Editing a nanobody against a bacterial uracil-DNA glycosylase-like protein

The target is a bacterial protein containing a uracil-DNA glycosylase-like domain, and the chain shown may be just one domain of it. The site spans helices, a strand and loops, mixing charged side chains with hydrophobic ones.

Target sequence: MVIAESHYLPNGSTAHLSPEEWYNGDDKRLDSTEKSWIATSDIVRYSGNRIFNNIYNALIESGIDSDGAKEQIFFMNYFQRPAIEKRSFKNVCTQLDKDEADKNLRKVISILKPDLIIFVSKYAVVVAEETELWKFTNTINCIYTYTNHPSTVWWNKATRPDFFKGRTSKEHFKFFLKENKFIID

Starting nanobody sequence: QVQLQESGGGLVQPGGSLRLSCAASGRTSDILWMSWFRQAPGKEREFVATAGWGGGRTFYADSVQGRFTVSRDNAKNTVYLQMNSLKPEDTAVYYCAIETVDSPDGEYDYWGQGTQVTVSS

In silico complex, binder last:
Amino acid sequence: MVIAESHYLPNGSTAHLSPEEWYNGDDKRLDSTEKSWIATSDIVRYSGNRIFNNIYNALIESGIDSDGAKEQIFFMNYFQRPAIEKRSFKNVCTQLDKDEADKNLRKVISILKPDLIIFVSKYAVVVAEETELWKFTNTINCIYTYTNHPSTVWWNKATRPDFFKGRTSKEHFKFFLKENKFIID
Amino acid sequence: QVQLQESGGGLVQPGGSLRLSCAASGRTSDILWMSWFRQAPGKEREFVATAGWGGGRTFYADSVQGRFTVSRDNAKNTVYLQMNSLKPEDTAVYYCAIETVDSPDGEYDYWGQGTQVTVSS
Repeated sequence: MVIAESHYLPNGSTAHLSPEEWYNGDDKRLDSTEKSWIATSDIVRYSGNRIFNNIYNALIESGIDSDGAKEQIFFMNYFQRPAIEKRSFKNVCTQLDKDEADKNLRKVISILKPDLIIFVSKYAVVVAEETELWKFTNTINCIYTYTNHPSTVWWNKATRPDFFKGRTSKEHFKFFLKENKFIID
Repeated sequence: QVQLQESGGGLVQPGGSLRLSCAASGRTSDILWMSWFRQAPGKEREFVATAGWGGGRTFYADSVQGRFTVSRDNAKNTVYLQMNSLKPEDTAVYYCAIETVDSPDGEYDYWGQGTQVTVSS
């Protein structure tokens, strides 16, 4: 399962500015433009886009076989309220947003029972770490890690000494699959 | 704009302990991760430990695993490095560095001035 940060609404939109009104559904009137910006469902199956293709290619290079793997790749956003256009959700995030995101993610994990979760947002994984998500996922044979967003040039370039032990995101993902026995011995 | 100030360095005997602090000021809401690095004379700067906000994941270099503990106080915007069982090889200038939401992954935007740790008889 791949977890990004949030949807966006265009500059000038106001429907998402109050967290309480957003989660209560009291004012969810969106115009046709706003609806088109968030038209993606909450959980998205594999498509031919760059995010899924780069994840899928790393699975193939790791020896995980092709057609069944595509149907097992799901995408969702961590935060359930849209951000302001071209800005990190961090700029508008409240404690209510964090509580709703955590509650929603734990529910989704309980239903889908993913083996593997990849966070592709720095802020989303930081908030997930604050909620102690690892304590929950450890109880259900679910593991997660963080990578650079697969649609960026950084997928094959940027390294870090901490999470990636000096590897790129692609190398880290493949190494993570091997170390957690997703690859046949 | 974030400013970082390390403190708590000094001279200590082998087997001793020190606690380093890194106080962040300015736009601290932008901080995602804070890391400790060190540089010994004539050596390249090396990674020591990483802490995230909220008591999340911590990471350690193999050379310090089990001896050093990174922790934080969110109310003070301060990260600590508890160094136990110190060895002469731990002698270095210790630097605090931060990664923000806007930085490229693995790039540290802001660095402190460093604090000297000397482990000697």

Numbering is sequential along each chain and follows no antibody scheme. All structures, and all verdicts on whether an edit helps, harms or preserves binding, are computed rather than measured.

In the starting model, the binder's CDR1 loop lays Leu32 and Trp33 against the target helix bearing Lys122 and Val126. In CDR2, Arg57 pairs with target Glu129, while Phe59 rests on target Asp162 and Phe163. CDR3 brings Glu99 and Asp105 to the basic patch of target Lys122 and Arg160. Each step edits the parent, meaning the best design so far.

Step 1. What does Asp105Pro do in CDR3?

Result: It is predicted to impair binding. Asp105 forms a salt bridge with target Arg160 and hydrogen bonds with target Tyr146 and Asn148. Proline can supply neither interaction and also restricts the backbone. Either cost could matter, but the variant has no reliable pose to inspect. The parent stays.

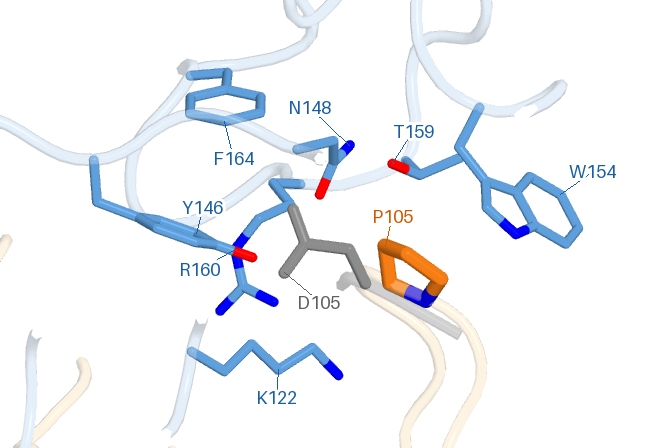
Asp105Pro near target Tyr146, Asn148 and Arg160, with the old side chain gray, the new one orange and target residues blue. Here and below, any dashes link polar atoms that lie close in one sampled model; the text counts only contacts that most of the models share.

Step 2. How does Phe59Ala + Ser103Gly fare?

Result: Predicted binding is weaker, and the pair is dropped. Alanine removes the CDR2 ring lying on target Asp162 and Phe163. Glycine may loosen CDR3 where the Ser103 backbone hydrogen-bonds to target Lys122. The new contacts are uncertain, and neither edit can be blamed alone.

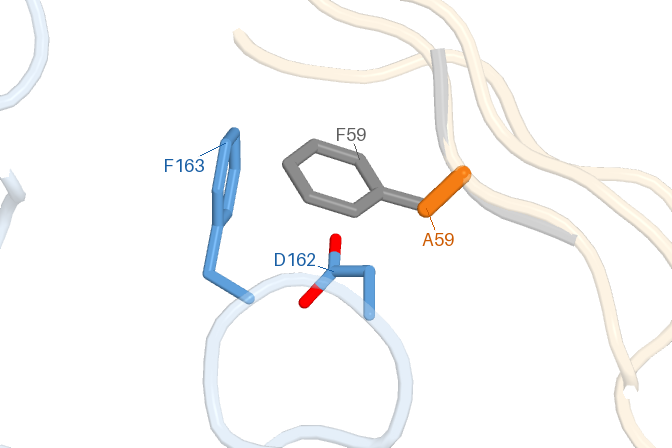
Phe59Ala beside target Asp162 and Phe163, with the variant laid onto the parent's pose.

Step 3. What follows from Glu99Asp in CDR3?

Result: Predicted affinity decreases sharply, so glutamate stays. Glu99 forms salt bridges with both Lys122 and Arg160 of the target. Aspartate keeps the charge but is one methylene shorter, and no dependable pose emerges with it. A reasonable inference is that the charge needs glutamate's reach.

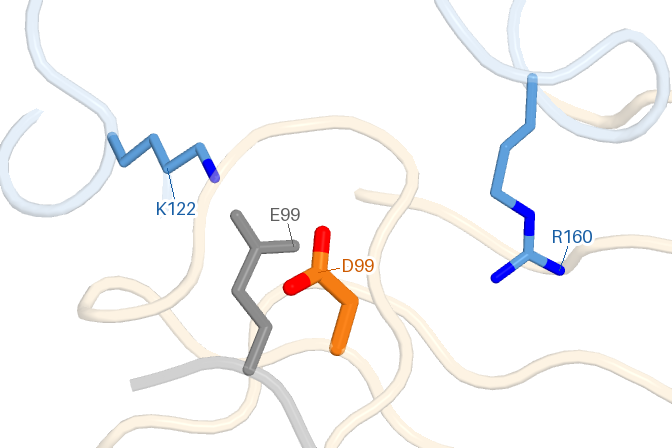
Glu99Asp with target Lys122 and Arg160.

Step 4. What happens with Asp105Trp?

Result: The edit is predicted to diminish binding and is discarded. Tryptophan offers a broad ring but no negative charge for target Arg160, and the variant cannot be placed with confidence. Since two very different replacements both fall short, the lost carboxylate is a likely common cause.

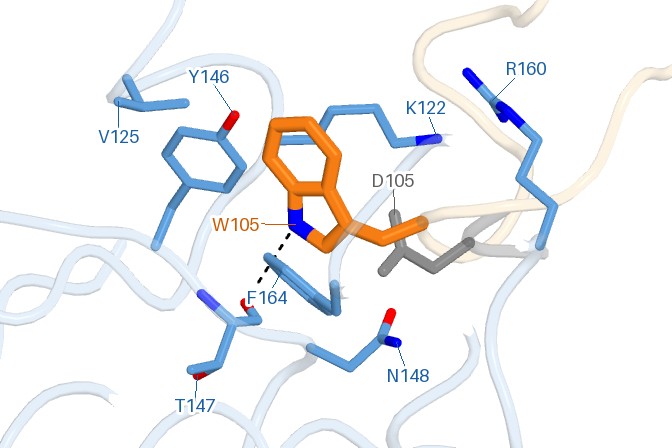
Asp105Trp near target Lys122, Tyr146, Asn148 and Arg160.

Step 5. How does Ser103Trp affect the design?

Result: Predicted binding is much weaker, and serine is retained. The parent's hydrogen bond to target Lys122 uses the backbone, so in principle another residue could make it. Tryptophan's bulk may disturb the CDR3 shape that presents this backbone, though the modelled complex is too uncertain to show it.

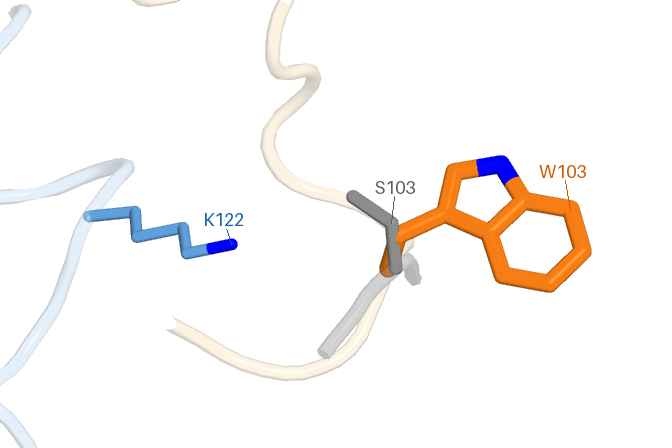
Ser103Trp beside target Lys122.

Step 6. What is the effect of Phe59Ile in CDR2?

Result: Predicted binding is about the same, and the parent stands. Isoleucine meets target Asp162 and Phe163, as phenylalanine does. The backbone of binder Tyr60 gains a hydrogen bond to target Lys165, while binder Thr50 loses contact with target Asp162. In this pose, a branched hydrophobic side chain seems to serve as well as a ring.

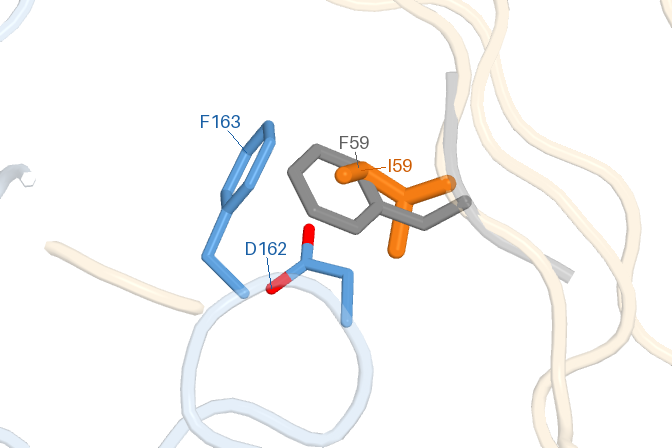
Phe59Ile with target Asp162 and Phe163.

Step 7. What comes of Gly106His in CDR3?

Result: It is predicted to impair binding severely and is not kept. Gly106 only grazes target Thr159 and Arg160, and the variant yields no trustworthy pose, so contacts explain little. There may be no room for a ring, or the loop may need backbone angles that favor glycine.

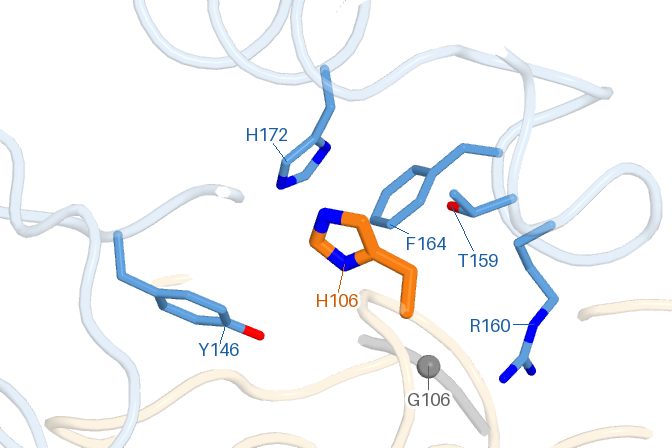
Gly106His near target Thr159, Arg160 and Phe164.

Step 8. How does Gly52Met + Arg57Thr fare in CDR2?

Result: The pair is predicted to improve binding and becomes the parent. Gly52 has no consistent target contact, whereas Met52 lies against target Val125, Glu129, Tyr144 and Thr145. Position 57 gives up its contacts with target Glu129, including the salt bridge. Instead, Thr57 hydrogen-bonds to the backbone of target Tyr144 and touches target Thr145 and Phe176.

The pose also shifts. Binder Asp30 gains a salt bridge to target Lys90, and binder Leu32 and Phe47 reach target Tyr146 and Phe163, respectively. Binder Trp33 leaves target Lys122, Tyr146 and Arg160. A flexible hydrophobic side chain and a short polar one plausibly let CDR2 settle against the target strand, but the credit belongs to the pair.

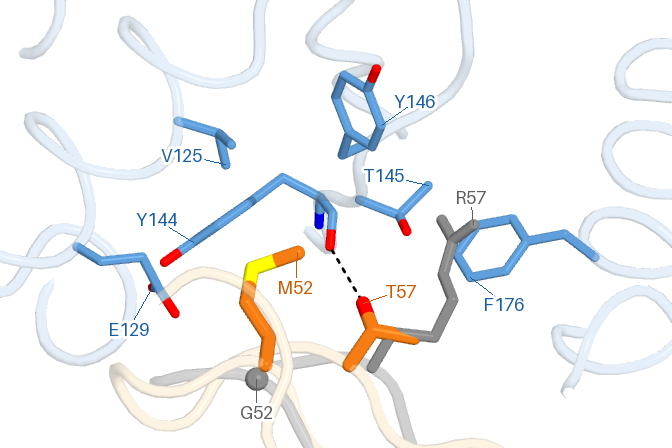
Gly52Met + Arg57Thr near target Val125, Glu129, Tyr144, Thr145 and Phe176, with the old binder laid onto the new pose.

Step 9. What does Asp102Trp do in CDR3?

Result: Predicted affinity decreases, so aspartate remains. In the parent, Asp102 forms a salt bridge with target Lys90, which a neutral indole cannot reproduce. Lost charge pairing or added bulk could be responsible, as the variant's placement is unresolved.

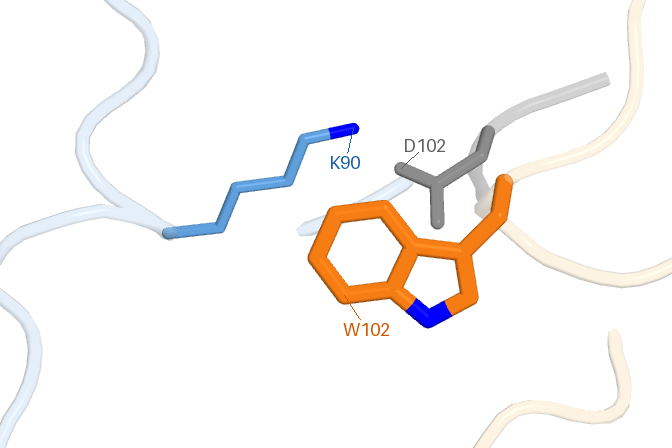
Asp102Trp beside target Lys90.

Step 10. What happens with Tyr108Leu in CDR3?

Result: Predicted binding is weaker, and the edit is set aside. Tyr108 lies against target Asp162 and hydrogen-bonds to it, whereas leucine touches target Phe163. Binder Phe37, Asp105 and Glu107 gain packing, but binder Phe47 and Phe59 lose contacts, and the salt bridge from binder Asp62 to target Lys165 disappears. The new packing apparently does not repay these losses.

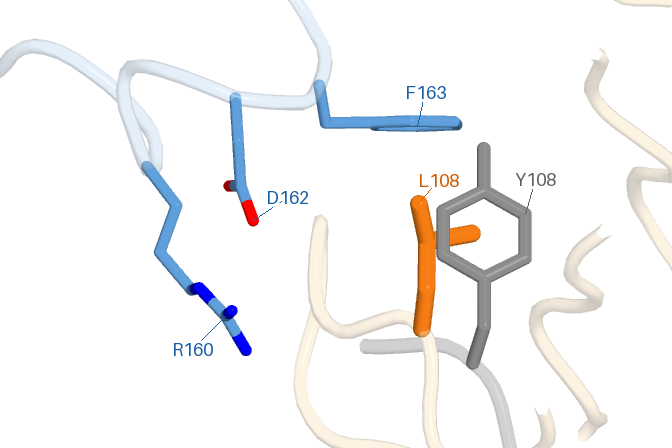
Tyr108Leu with target Arg160, Asp162 and Phe163.

Step 11. What follows from Gly54Tyr + Asp105Trp?

Result: Together they are predicted to diminish binding greatly, and neither is kept. The backbone of Gly54 in CDR2 hydrogen-bonds to target Glu129, an arrangement tyrosine might distort. Asp105 now pairs with both Lys122 and Arg160 of the target, and tryptophan removes that charge. No credible pose is found, and the two effects cannot be separated.

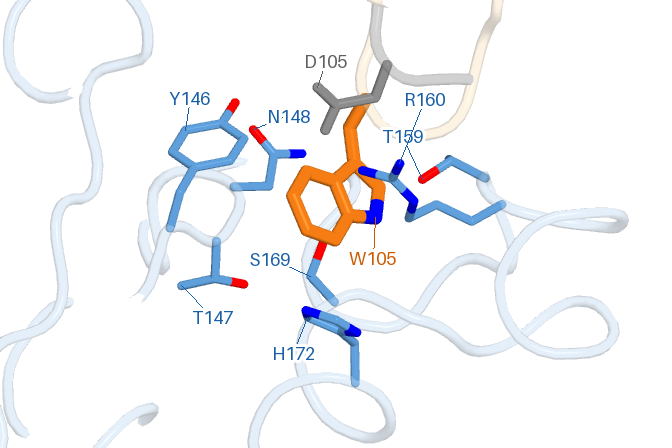
Asp105Trp near target Asn148, Thr159, Arg160 and His172.

Step 12. How does Asp102Asn + Tyr108His affect the design?

Result: Predicted affinity decreases steeply, leaving the parent in place. Asparagine preserves the size of Asp102 but cannot form its salt bridge with target Lys90. Histidine is shorter than tyrosine and may not reach target Asp162. Either loss could contribute, and there is no firm model of the new contacts.

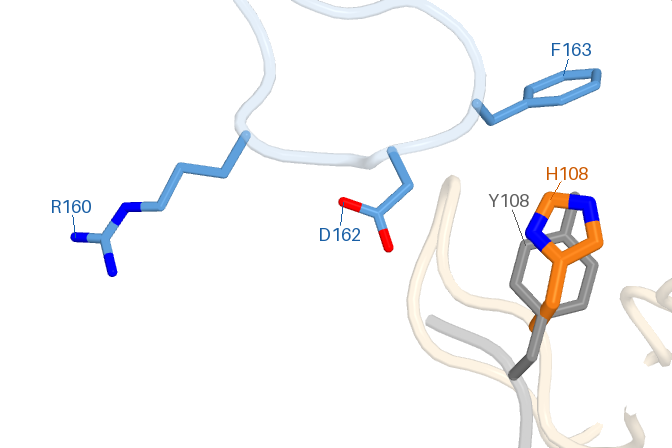
Tyr108His with target Arg160, Asp162 and Phe163.

Step 13. What is the effect of Tyr108Thr?

Result: It is predicted to impair binding, so tyrosine stays. Threonine has a hydroxyl but makes no lasting contact with target Asp162 or any other target residue. Among other shifts, binder Glu107 replaces Glu99 in a salt bridge with target Arg160, and binder Phe47 and Phe59 again lose target Asp162 and Phe163, respectively. The replacements at 108 all fit a need for a long side chain with a hydrogen-bonding tip.

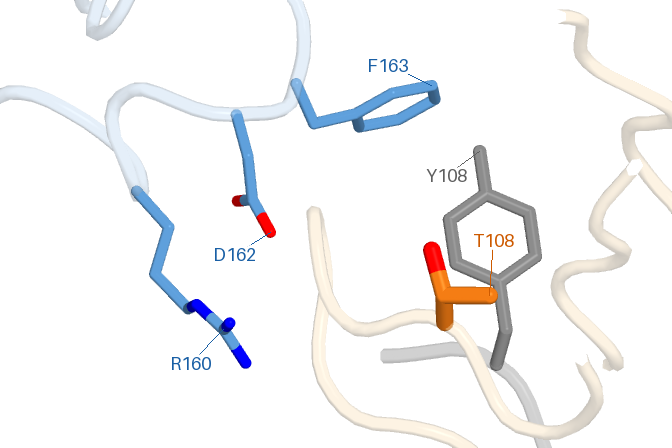
Tyr108Thr with target Arg160, Asp162 and Phe163.

Step 14. What comes of Leu32Ile + Asp105Tyr?

Result: Predicted binding is weaker, and the pair is dropped. Leu32 in CDR1 fits against target Lys122, Val126 and Tyr146, and isoleucine's earlier branch might alter that fit. Tyrosine forfeits the salt bridges of Asp105. The pose is uncertain, and because other edits at 105 also fare poorly, this says little about isoleucine.

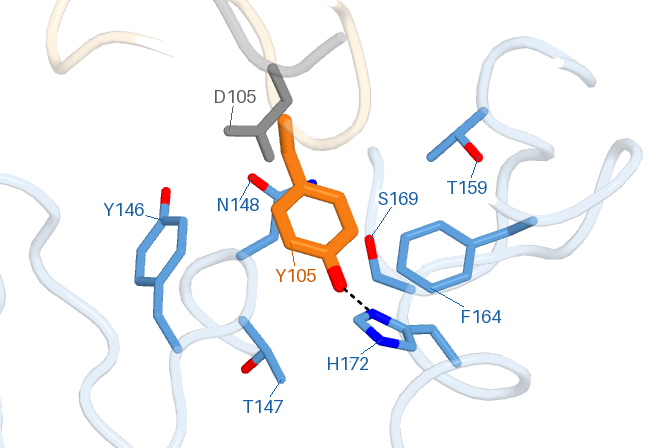
Asp105Tyr near target Tyr146, Asn148, Thr159 and His172.

Step 15. What does Met52Tyr do in CDR2?

Result: The edit is predicted to diminish binding markedly, and methionine is retained. Met52 sits between target Val125 and Glu129 on the helix and target Tyr144 and Thr145 on the strand. A rigid ring probably fits this space less well than a flexible chain, although no reliable pose confirms a clash.

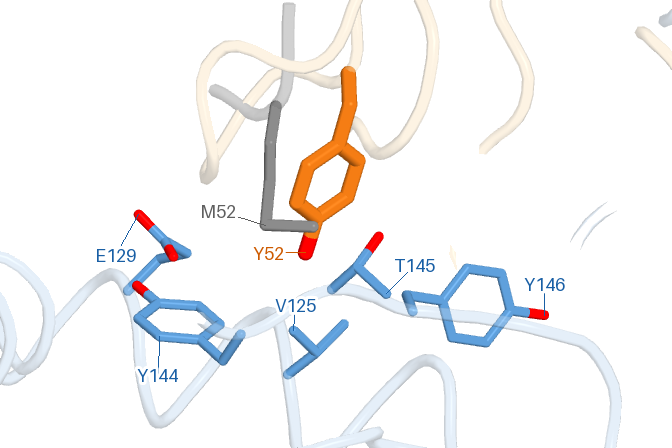
Met52Tyr among target Val125, Glu129, Tyr144, Thr145 and Tyr146.

Step 16. How does Ser29His fare in CDR1?

Result: Predicted affinity is essentially unchanged, so the parent stands. Serine and histidine both merely brush target Val126 and Glu130. The position appears to lie at the rim, where a larger side chain is tolerated without adding much.

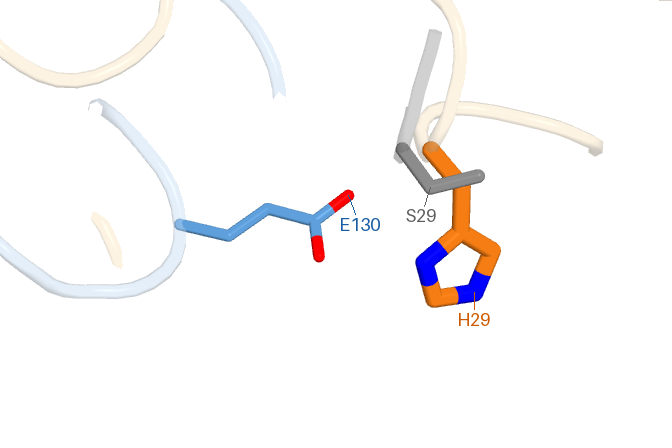
Ser29His near target Glu130.

Step 17. What happens with Trp33Leu in CDR1?

Result: It is predicted to boost binding and is carried forward. Since the shift in step 8, Trp33 rests only on target Phe163, and leucine keeps that contact. Binder Phe59 gains target Phe175 and framework Asn74 gains target Trp134, while binder Phe47 loses target Phe163. The smaller hydrophobic residue may let the surrounding surfaces settle together.

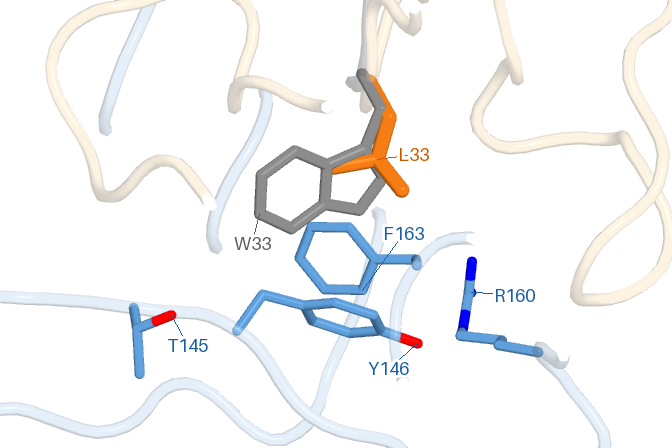
Trp33Leu near target Thr145, Tyr146, Arg160 and Phe163.

Step 18. What is the effect of Ile31Thr in CDR1?

Result: Predicted binding is stronger, and the edit is kept. Both residues only skim target Val126, and the one change elsewhere is that binder Met52 loses contact with target Glu129. The contacts do not explain the gain, though a polar side chain may suit this peripheral position.

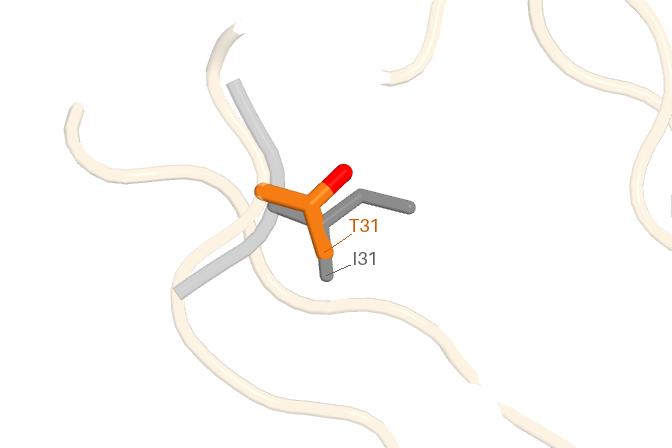
Ile31Thr, with no target residue close enough to be drawn.

The best design overall carries Ile31Thr + Trp33Leu + Gly52Met + Arg57Thr. Its predicted binding is far stronger than that of the starting nanobody, and its interface is modelled with confidence.

Final sequence: QVQLQESGGGLVQPGGSLRLSCAASGRTSDTLLMSWFRQAPGKEREFVATAMWGGGTTFYADSVQGRFTVSRDNAKNTVYLQMNSLKPEDTAVYYCAIETVDSPDGEYDYWGQGTQVTVSS

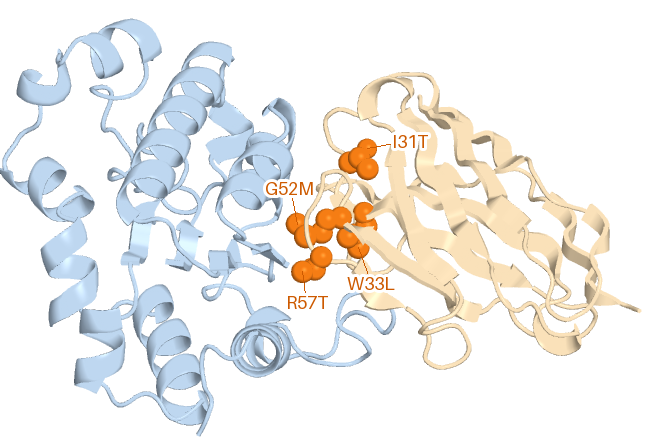
The whole final complex, with the target pale blue, the binder pale orange and side chains that differ from the start as orange spheres.

The predictions favor a binder whose CDR2 lies along the target strand from Tyr144 to Tyr146. Flexible, hydrophobic Met52 together with small, polar Thr57 suits this surface, while the backbones of binder Gly54 through Thr57 supply hydrogen bonds to target Glu129 or Tyr144. Around them, binder Leu32 and Val101 cover target Lys122 and Val126, and binder Leu33 and Phe59 meet target Phe163. In this pose leucine is preferred to tryptophan at 33, and threonine to isoleucine at 31. Position 59 accepts either phenylalanine or isoleucine, at least in the starting pose.

In CDR3, the predictions favor acidic side chains facing the target's basic ones: full-length Glu99 for target Arg160, Asp105 for target Lys122 and Arg160, and probably Asp102, although its salt bridge to target Lys90 is not among the final contacts. They also favor the long reach and hydroxyl of binder Tyr108 at target Asp162. They argue against removing those charges, shortening residue 99 or 108, and placing bulky rings at binder positions 52, 102, 103, 105 or 106.